How can a small protein cover an oily patch while accommodating the charges around it? This site on an Acinetobacter glutamine amidotransferase domain-containing protein poses that problem, with nonpolar helical side chains bordered by acidic and basic ones.

Target sequence: METDNKPILIVKLGATFPELSLKIGDFEDWIKIAIASLSCSVTILDAKAYPVLPEPRLFAGIILTGSSAMVTDKEEWSECLKPWLILCANTSIPVLGICYGHQLLADTFGGKVEARKEGVEIGTVTITRSLKSQSDDLFKDLPIAFSAHTVHWQSVTQLPPQAVLLGSSKLDRHHAYRIGNTIWGVQFHPEFSETAMSFYIQHYQDQLIQEGKDPEILHNMITSTNAAHLLLKRFVALCFN

Starting minibinder, 73 residues: MSEERRSIEPPRDPEALEAYSEFVRSLDEEELRAFLEALRRKGYRAAFRAARKAREAGGKPRRLTLIREFLRR

Structure prediction before any mutation:
């Protein structure tokens, strides 16, 4: 009720490749498209520009984008967000962290982020819901297993003590979680299209070969990710309840 | 990092960073708002002082301590 006219805040933690964004937009554009049918206002905040961090109660909810940065580098713009993210939790404003945002939230609330010893997880992968996800407001109506696009060299290796595991991939146990009642993290990219996933595999193809991956197999495994994509609309719908 | 620029920079030492993180996670809403305002204007040392001042002025050390003890039990 009190959130009916409040915007969704998208906090931009990074950008996709310039070549890709010129063709199909950036992370925040893909998110805006995914939630357009809900007719909510959206405000964009570029974290790397060191903005004045706004009062969380001005927003119905907050979405943190991905980034090519590494949470373990403890960059100043990233570290400065952590007290504000805790304030978001303390004021019970819903937050969804995507990829880098998933890792940043875990790091903020006492979890641990590390480089993946097995190397990158990239492509369209299967996410399997945890048993505890059955009662989770964001995850409860999703299929028990669903496809999602992902690209990451780091993982949350230890969840924050109070976190609830919501979903795993074969290669990353902590793909999705909730902290408290209002903070969600997903390692996969619900905002990615098949076009975006294909571009990432192509962009990294030489590195993938060096890591023992086969880019052709990864491309052939790309599929639609309707359930994962729906998470964006479901999250925003929760923000207005 | 130059000493002249320390007023707005996060702690650089890993142990200090962890202690800072634990302290910030312990703050209630009023204390955290004081922390954030001082952080924006003056940097981390001022933010710590502002949060401690808010805690003392509000009488919150006892109430916050009781909440933490309750959650621990």
């Amino acid at each position: 009720m009190e959130t009916d006219n409040k915007p969704i805040l998208i906090v931009k933690l990074g950008a996709t490749f310039p070549e890709l964004s010129l063709k199909i937009g950036d992370f925040e554009d893909w998110i805006k498209i995914a939630i357009a049918s809900l007719s909510c206002s959206v405000t964009i905040l570029d974290a790397k520009a060191y903005p004045v961090l706004p009062e969380p109660r001005l927003f119905a909810g907050i979405i943190l984008t991905g980034s090519s940065a590494m949470v373990t580098d403890k960059e100043e713009w990233s570290e400065c967000l952590k007290p504000w993210l805790i304030l978001c939790a303390n004021t019970s404003i819903p937050v969804l962290g995507i990829c880098y945002g998933h890792q940043l939230l875990a790091d903020t609330f006492g979890g641990k982020v590390e480089a993946r010893k097995e190397g990158v997880e990239i492509g369209t992968v299967t996410i399997t819901r945890s048993l505890k996800s059955q009662s989770d407001d964001l995850f409860k109506d999703l299929p028990i297993a669903f496809s999602a696009h992902t690209v990451h060299w780091q993982s949350v290796t230890q969840l924050p003590p109070q976190a609830v595991l919501l979903g795993s991939s074969k290669l990353d146990r902590h793909h999705a979680y909730r902290i408290g009642n209002t903070i969600w993290g997903v390692q996969f990219h619900p905002e990615f299209s098949e076009t975006a996933m294909s571009f990432y595999i192509q962009h990294y193809q030489d590195q993938l070969i060096q890591e023992g991956k086969d880019p052709e197999i990864l491309h052939n495994m790309i599929t639609s990710t309707n359930a994962a994509h729906l998470l964006l609309k479901r999250f925003v719908a929760l923000c207005f309840n | 990092m130059s000493e002249e620029r320390r007023s707005i920079e996060p702690p650089r030492d890993p142990e200090a960073l962890e202690a800072y993180s634990e302290f910030v996670r312990s703050l209630d809403e009023e204390e955290l708002r004081a922390f954030l305002e001082a952080l924006r204007r003056k940097g981390y040392r001022a933010a710590f002082r502002a949060a401690r001042k808010a805690r003392e002025a509000g009488g919150k050390p006892r109430r916050l301590t009781l909440i933490r003890e309750f959650l621990r039990r």

The target's P83, W84, I86 and L87 form the patch, and its E55, R57, E76 and E79 lie around it. Every structure and effect described here comes from a computer prediction, not a measurement. Each candidate changes the parent, the best binder design so far.

## Position 25

With R to F at position 25, is the candidate a tighter or a looser binder than the parent? Looser, by prediction. In the binder's second helix, R25 hydrogen-bonds to the backbone of target T108 and rests against F109. A phenylalanine side chain cannot make that bond, which may explain why no reliable pose emerges. The parent stays.

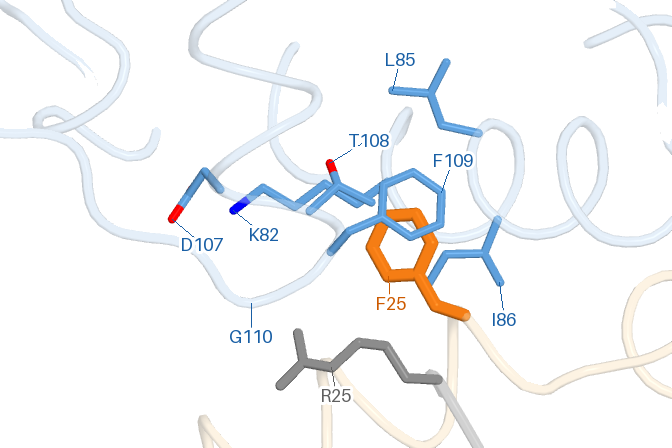
R to F at position 25 on the parent's pose, with the old side chain gray, the new one orange, and target residues including T108 and F109 blue. Only one of the repeated predictions is pictured each time, with dashes for its possible hydrogen bonds; some don't hold up in repeat predictions, and the text doesn't count them.

## Position 33

How does R to E at position 33 look for binding? Poor; predicted binding deteriorates. R33, in the binder's third helix, forms a salt bridge with target E55 and touches L87, though it lies near the positive R57. The candidate's placement is uncertain, but repulsion from E55 plausibly outweighs any attraction to R57. Arginine stays.

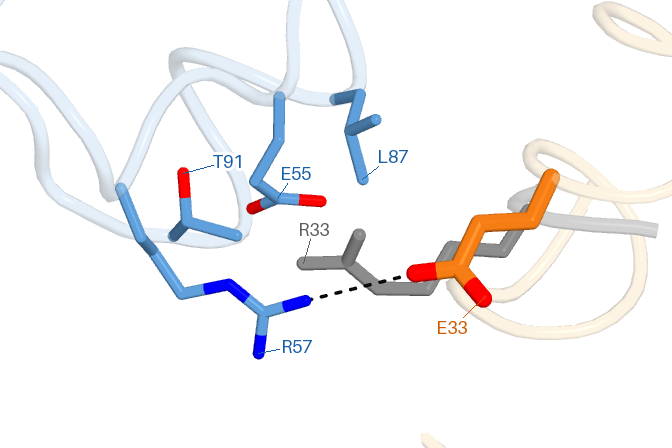
R to E at position 33, with target E55, R57 and L87.

## Position 10

Following P to G at position 10, how does the binder compare with the parent? It is predicted to bind comparably. The loop proline lies against target E76 and E79, whereas glycine has no lasting contact. The pose shifts, and new hydrogen bonds may compensate: binder Y20 reaches the backbone of target E79, and binder S21 reaches target K82. The change is not kept.

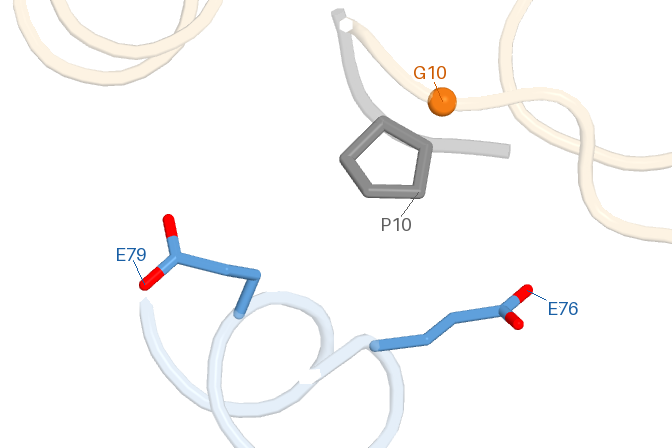
P to G at position 10, with target E76 and E79.

## Position 27

Does L to I at position 27 cost any binding? Yes, modelled binding weakens. The backbone of this binder loop residue hydrogen-bonds to target N90. Isoleucine branches closer to the backbone and might disturb the loop, although there is no dependable pose to confirm this. Leucine stays.

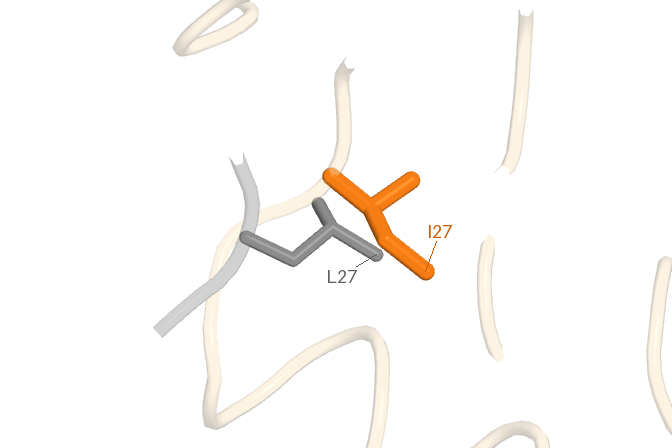
L to I at position 27, with no target residue near enough to draw.

## Position 32

Does L to Y at position 32 make a tighter or a looser binder? Looser, in the prediction. From the third helix, binder L32 nestles against target I86 and L87. Tyrosine leaves the pose unresolved, perhaps because its larger, polar-tipped ring fits this patch poorly. The parent stands.

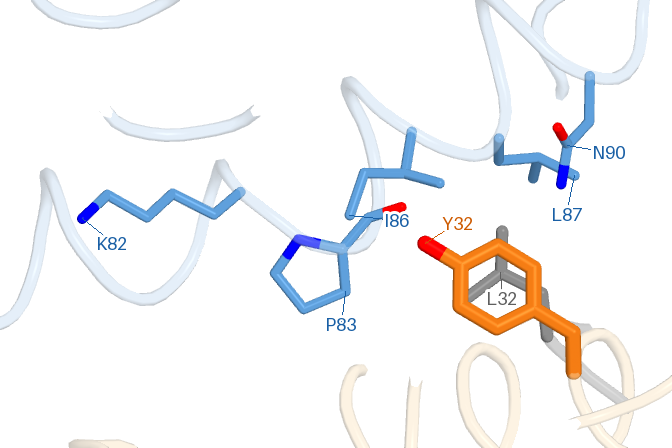
L to Y at position 32 on the parent's pose, with target P83, I86 and L87.

## Positions 8 and 32

How do I to L at position 8 and L to N at position 32 look together? Poor; computed binding declines, with no trustworthy pose. In the parent, I8 of the first helix only grazes target E76, while L32 covers target I86 and L87. Polar asparagine on that patch is the likelier cause, but the pair cannot settle it. Neither change is kept.

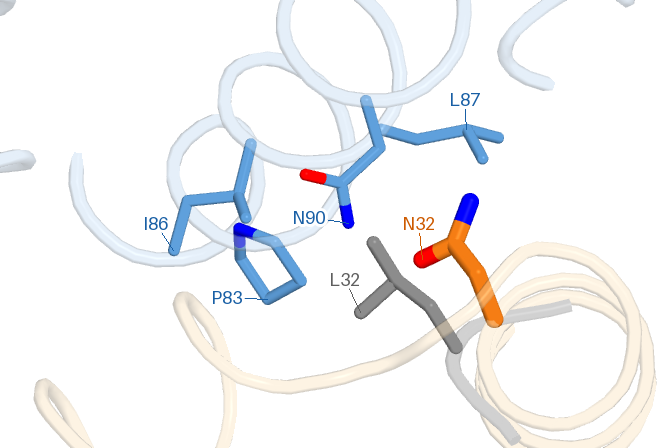
L to N at position 32 on the parent's pose, with target I86, L87 and N90.

## Position 48

Following F to Y at position 48, how does the candidate compare? It is predicted to bind better. The change adds a hydroxyl in the binder's fourth helix, yet neither residue touches the target consistently, so contacts do not explain the gain. This becomes the parent.

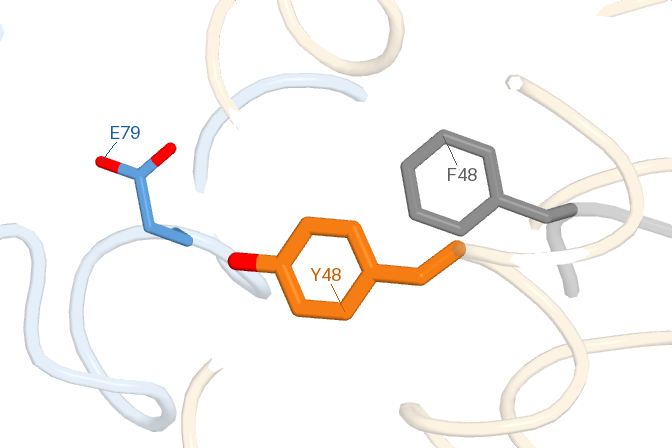
F to Y at position 48, with the old binder laid onto the new pose and target E79 shown.

## Position 35

Does F to I at position 35 cost anything? Yes, predicted binding falls. F35, in the binder's third helix, presses against target P83, which isoleucine only brushes. Aromatic faces pack well on proline, and the shorter side chain probably lacks the reach. Phenylalanine stays.

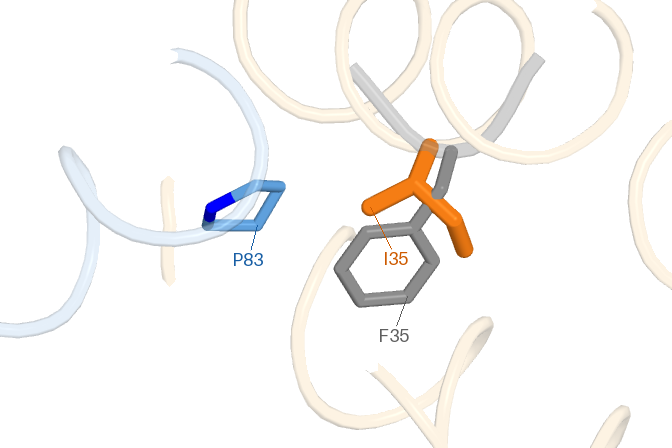
F to I at position 35, with target P83.

## Position 32

With L to K at position 32, is the binder tighter or looser? Far looser, as modelled. This parent's L32 contacts target P83, I86 and L87. Lysine yields no convincing pose, plausibly because burying a charge among nonpolar side chains is costly. The change is dropped.

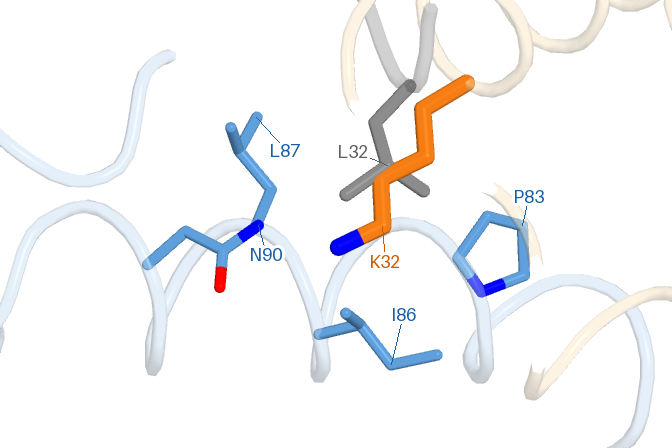
L to K at position 32 on the parent's pose, with target P83, I86 and L87.

## Position 32

How does L to Y at position 32 look now that the parent carries Y48? Very poor; predicted binding drops sharply. Leucine's fit against target P83, I86 and L87 gives way to an uncertain placement. Together, the replacements suggest that both size and nonpolar character matter here. Leucine stays.

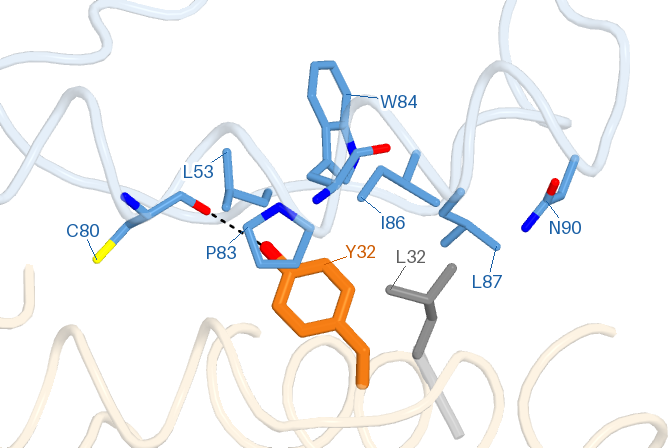
L to Y at position 32, with target P83, W84, I86 and L87.

## Positions 17 and 24

Following L to R at position 17 and V to L at position 24, how does the binder compare? It is expected to bind better. Both sit in its second helix. Position 17 trades contact with target K74 for a salt bridge to E79, while position 24 still rests on target P83. Charge pairing, fuller packing or both could be responsible. Both changes carry forward.

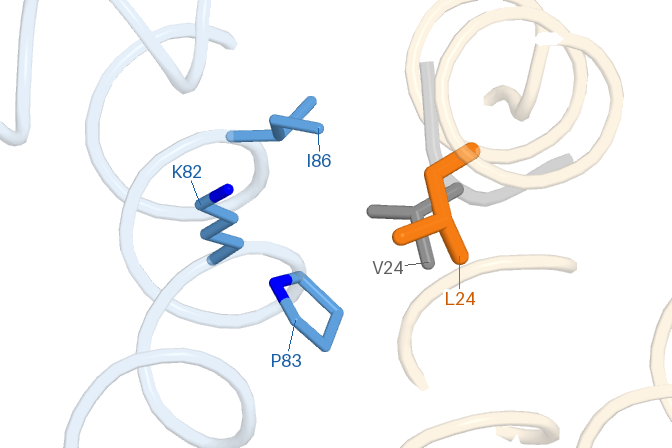
V to L at position 24, with target K82, P83 and I86.

## Position 68

Does R to L at position 68 cost any binding? No, predicted binding improves. Neither side chain at this fifth-helix position holds a target contact. Elsewhere, binder L39 now meets target C80, and binder Y44 meets target E76 and E79, suggesting an indirect effect on how the helices settle. This becomes the parent.

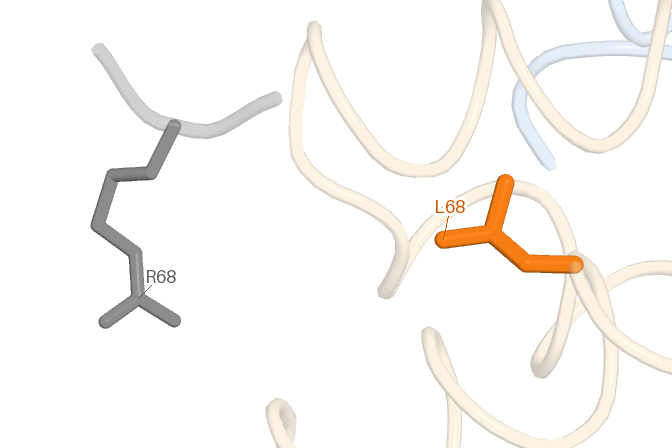
R to L at position 68, with the old binder laid onto the new pose and no target residue in range.

## Position 60

Does K to P at position 60 give a tighter or a looser binder? Much looser, by prediction. Neither residue steadily contacts the target, but binder L39 loses its hold on target C80. Proline restricts the backbone and may displace the binder's fifth helix, where it sits. Lysine stays.

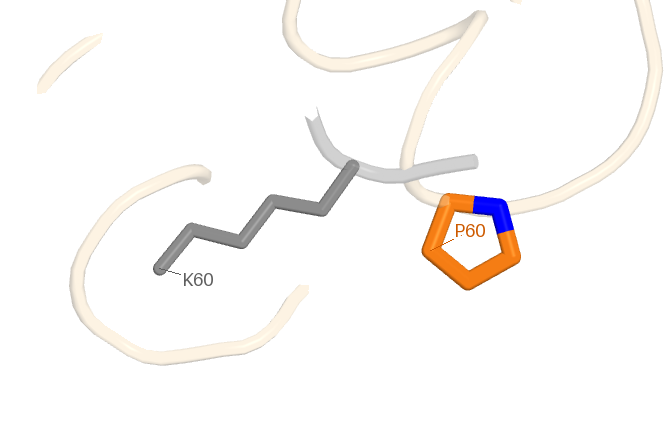
K to P at position 60, with no target residue close enough to show.

## Position 33

How does R to E at position 33 look in the current parent? Very poor; computed binding falls steeply, and no pose is reliable. Binder R33 still pairs with target E55 and touches L87. Charge reversal presumably breaks that pairing, and the intervening gains do not rescue it. Arginine stays.

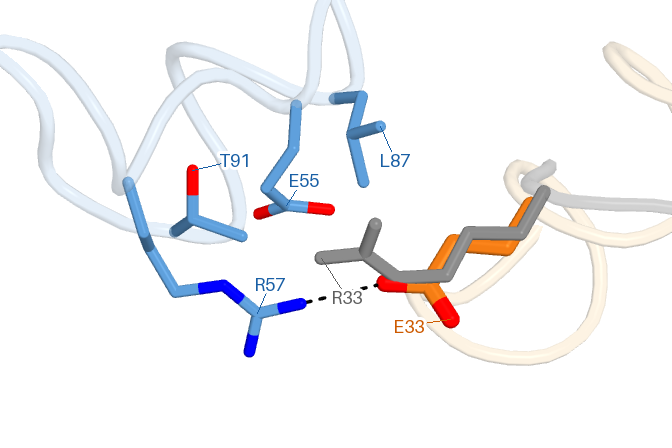
R to E at position 33, with target E55, R57, L87 and T91.

## Position 25

Following R to K at position 25, how does the candidate compare? It is predicted to bind far worse, with no settled pose. Lysine keeps the charge but lacks arginine's flat guanidinium group, which may be needed to bond to the backbone of target T108 while lying against F109. The parent stands.

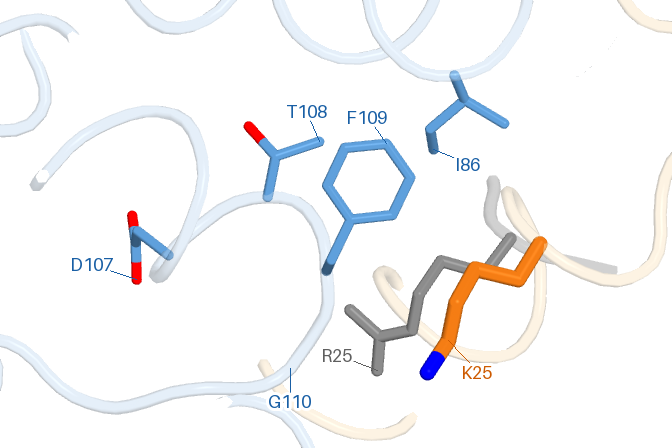
R to K at position 25, with target T108 and F109.

## Positions 8 and 50

Do I to S at position 8 and A to L at position 50 cost anything? No, modelled binding improves. These positions, in the binder's first and fourth helices, have no persistent target contact before or after. The gain is unexplained by contacts and cannot be assigned to either change alone. Both are kept.

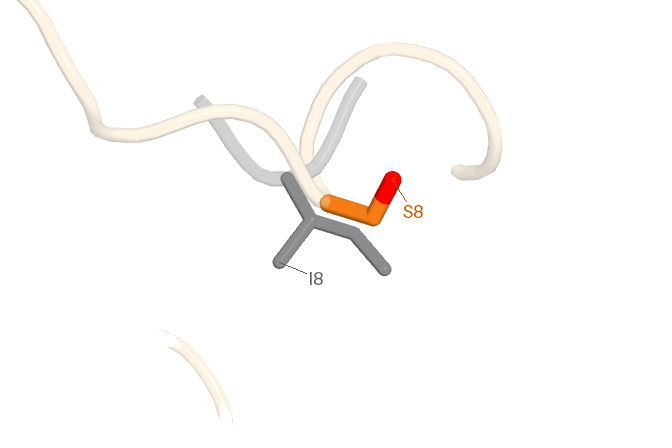
I to S at position 8, with no target residue within drawing range.

## What does this target want?

The best design is that last candidate, predicted to bind far better than the start. It carries S8, R17, L24, Y48, L50 and L68.

Final sequence: MSEERRSSEPPRDPEAREAYSEFLRSLDEEELRAFLEALRRKGYRAAYRLARKAREAGGKPRRLTLILEFLRR

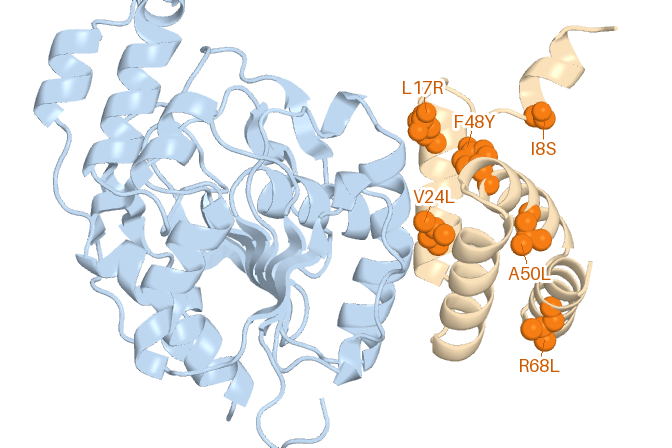
The final complex, with the target pale blue, the binder pale orange and side chains that differ from the start as orange spheres.

The predictions favor a nonpolar center, with binder L32 against target P83, I86 and L87, and an aromatic binder F35 against P83. The binder's L24, L36, L39 and Y44 extend this packing, though none is tested alone.

At the edges, they favor arginine at binder position 25 for target T108 and F109, and at position 33 for target E55. Binder E29 pairs with target R57. Binder R17 ends up against target K74, so its earlier salt bridge is not a constant feature.

The predictions argue against polar, charged or bulky replacements at binder position 32, charge reversal at 33, lysine or phenylalanine at 25, isoleucine at 27 or 35, and proline at 60. They also favor Y48 and L68, so binder positions without steady target contacts deserve attention too.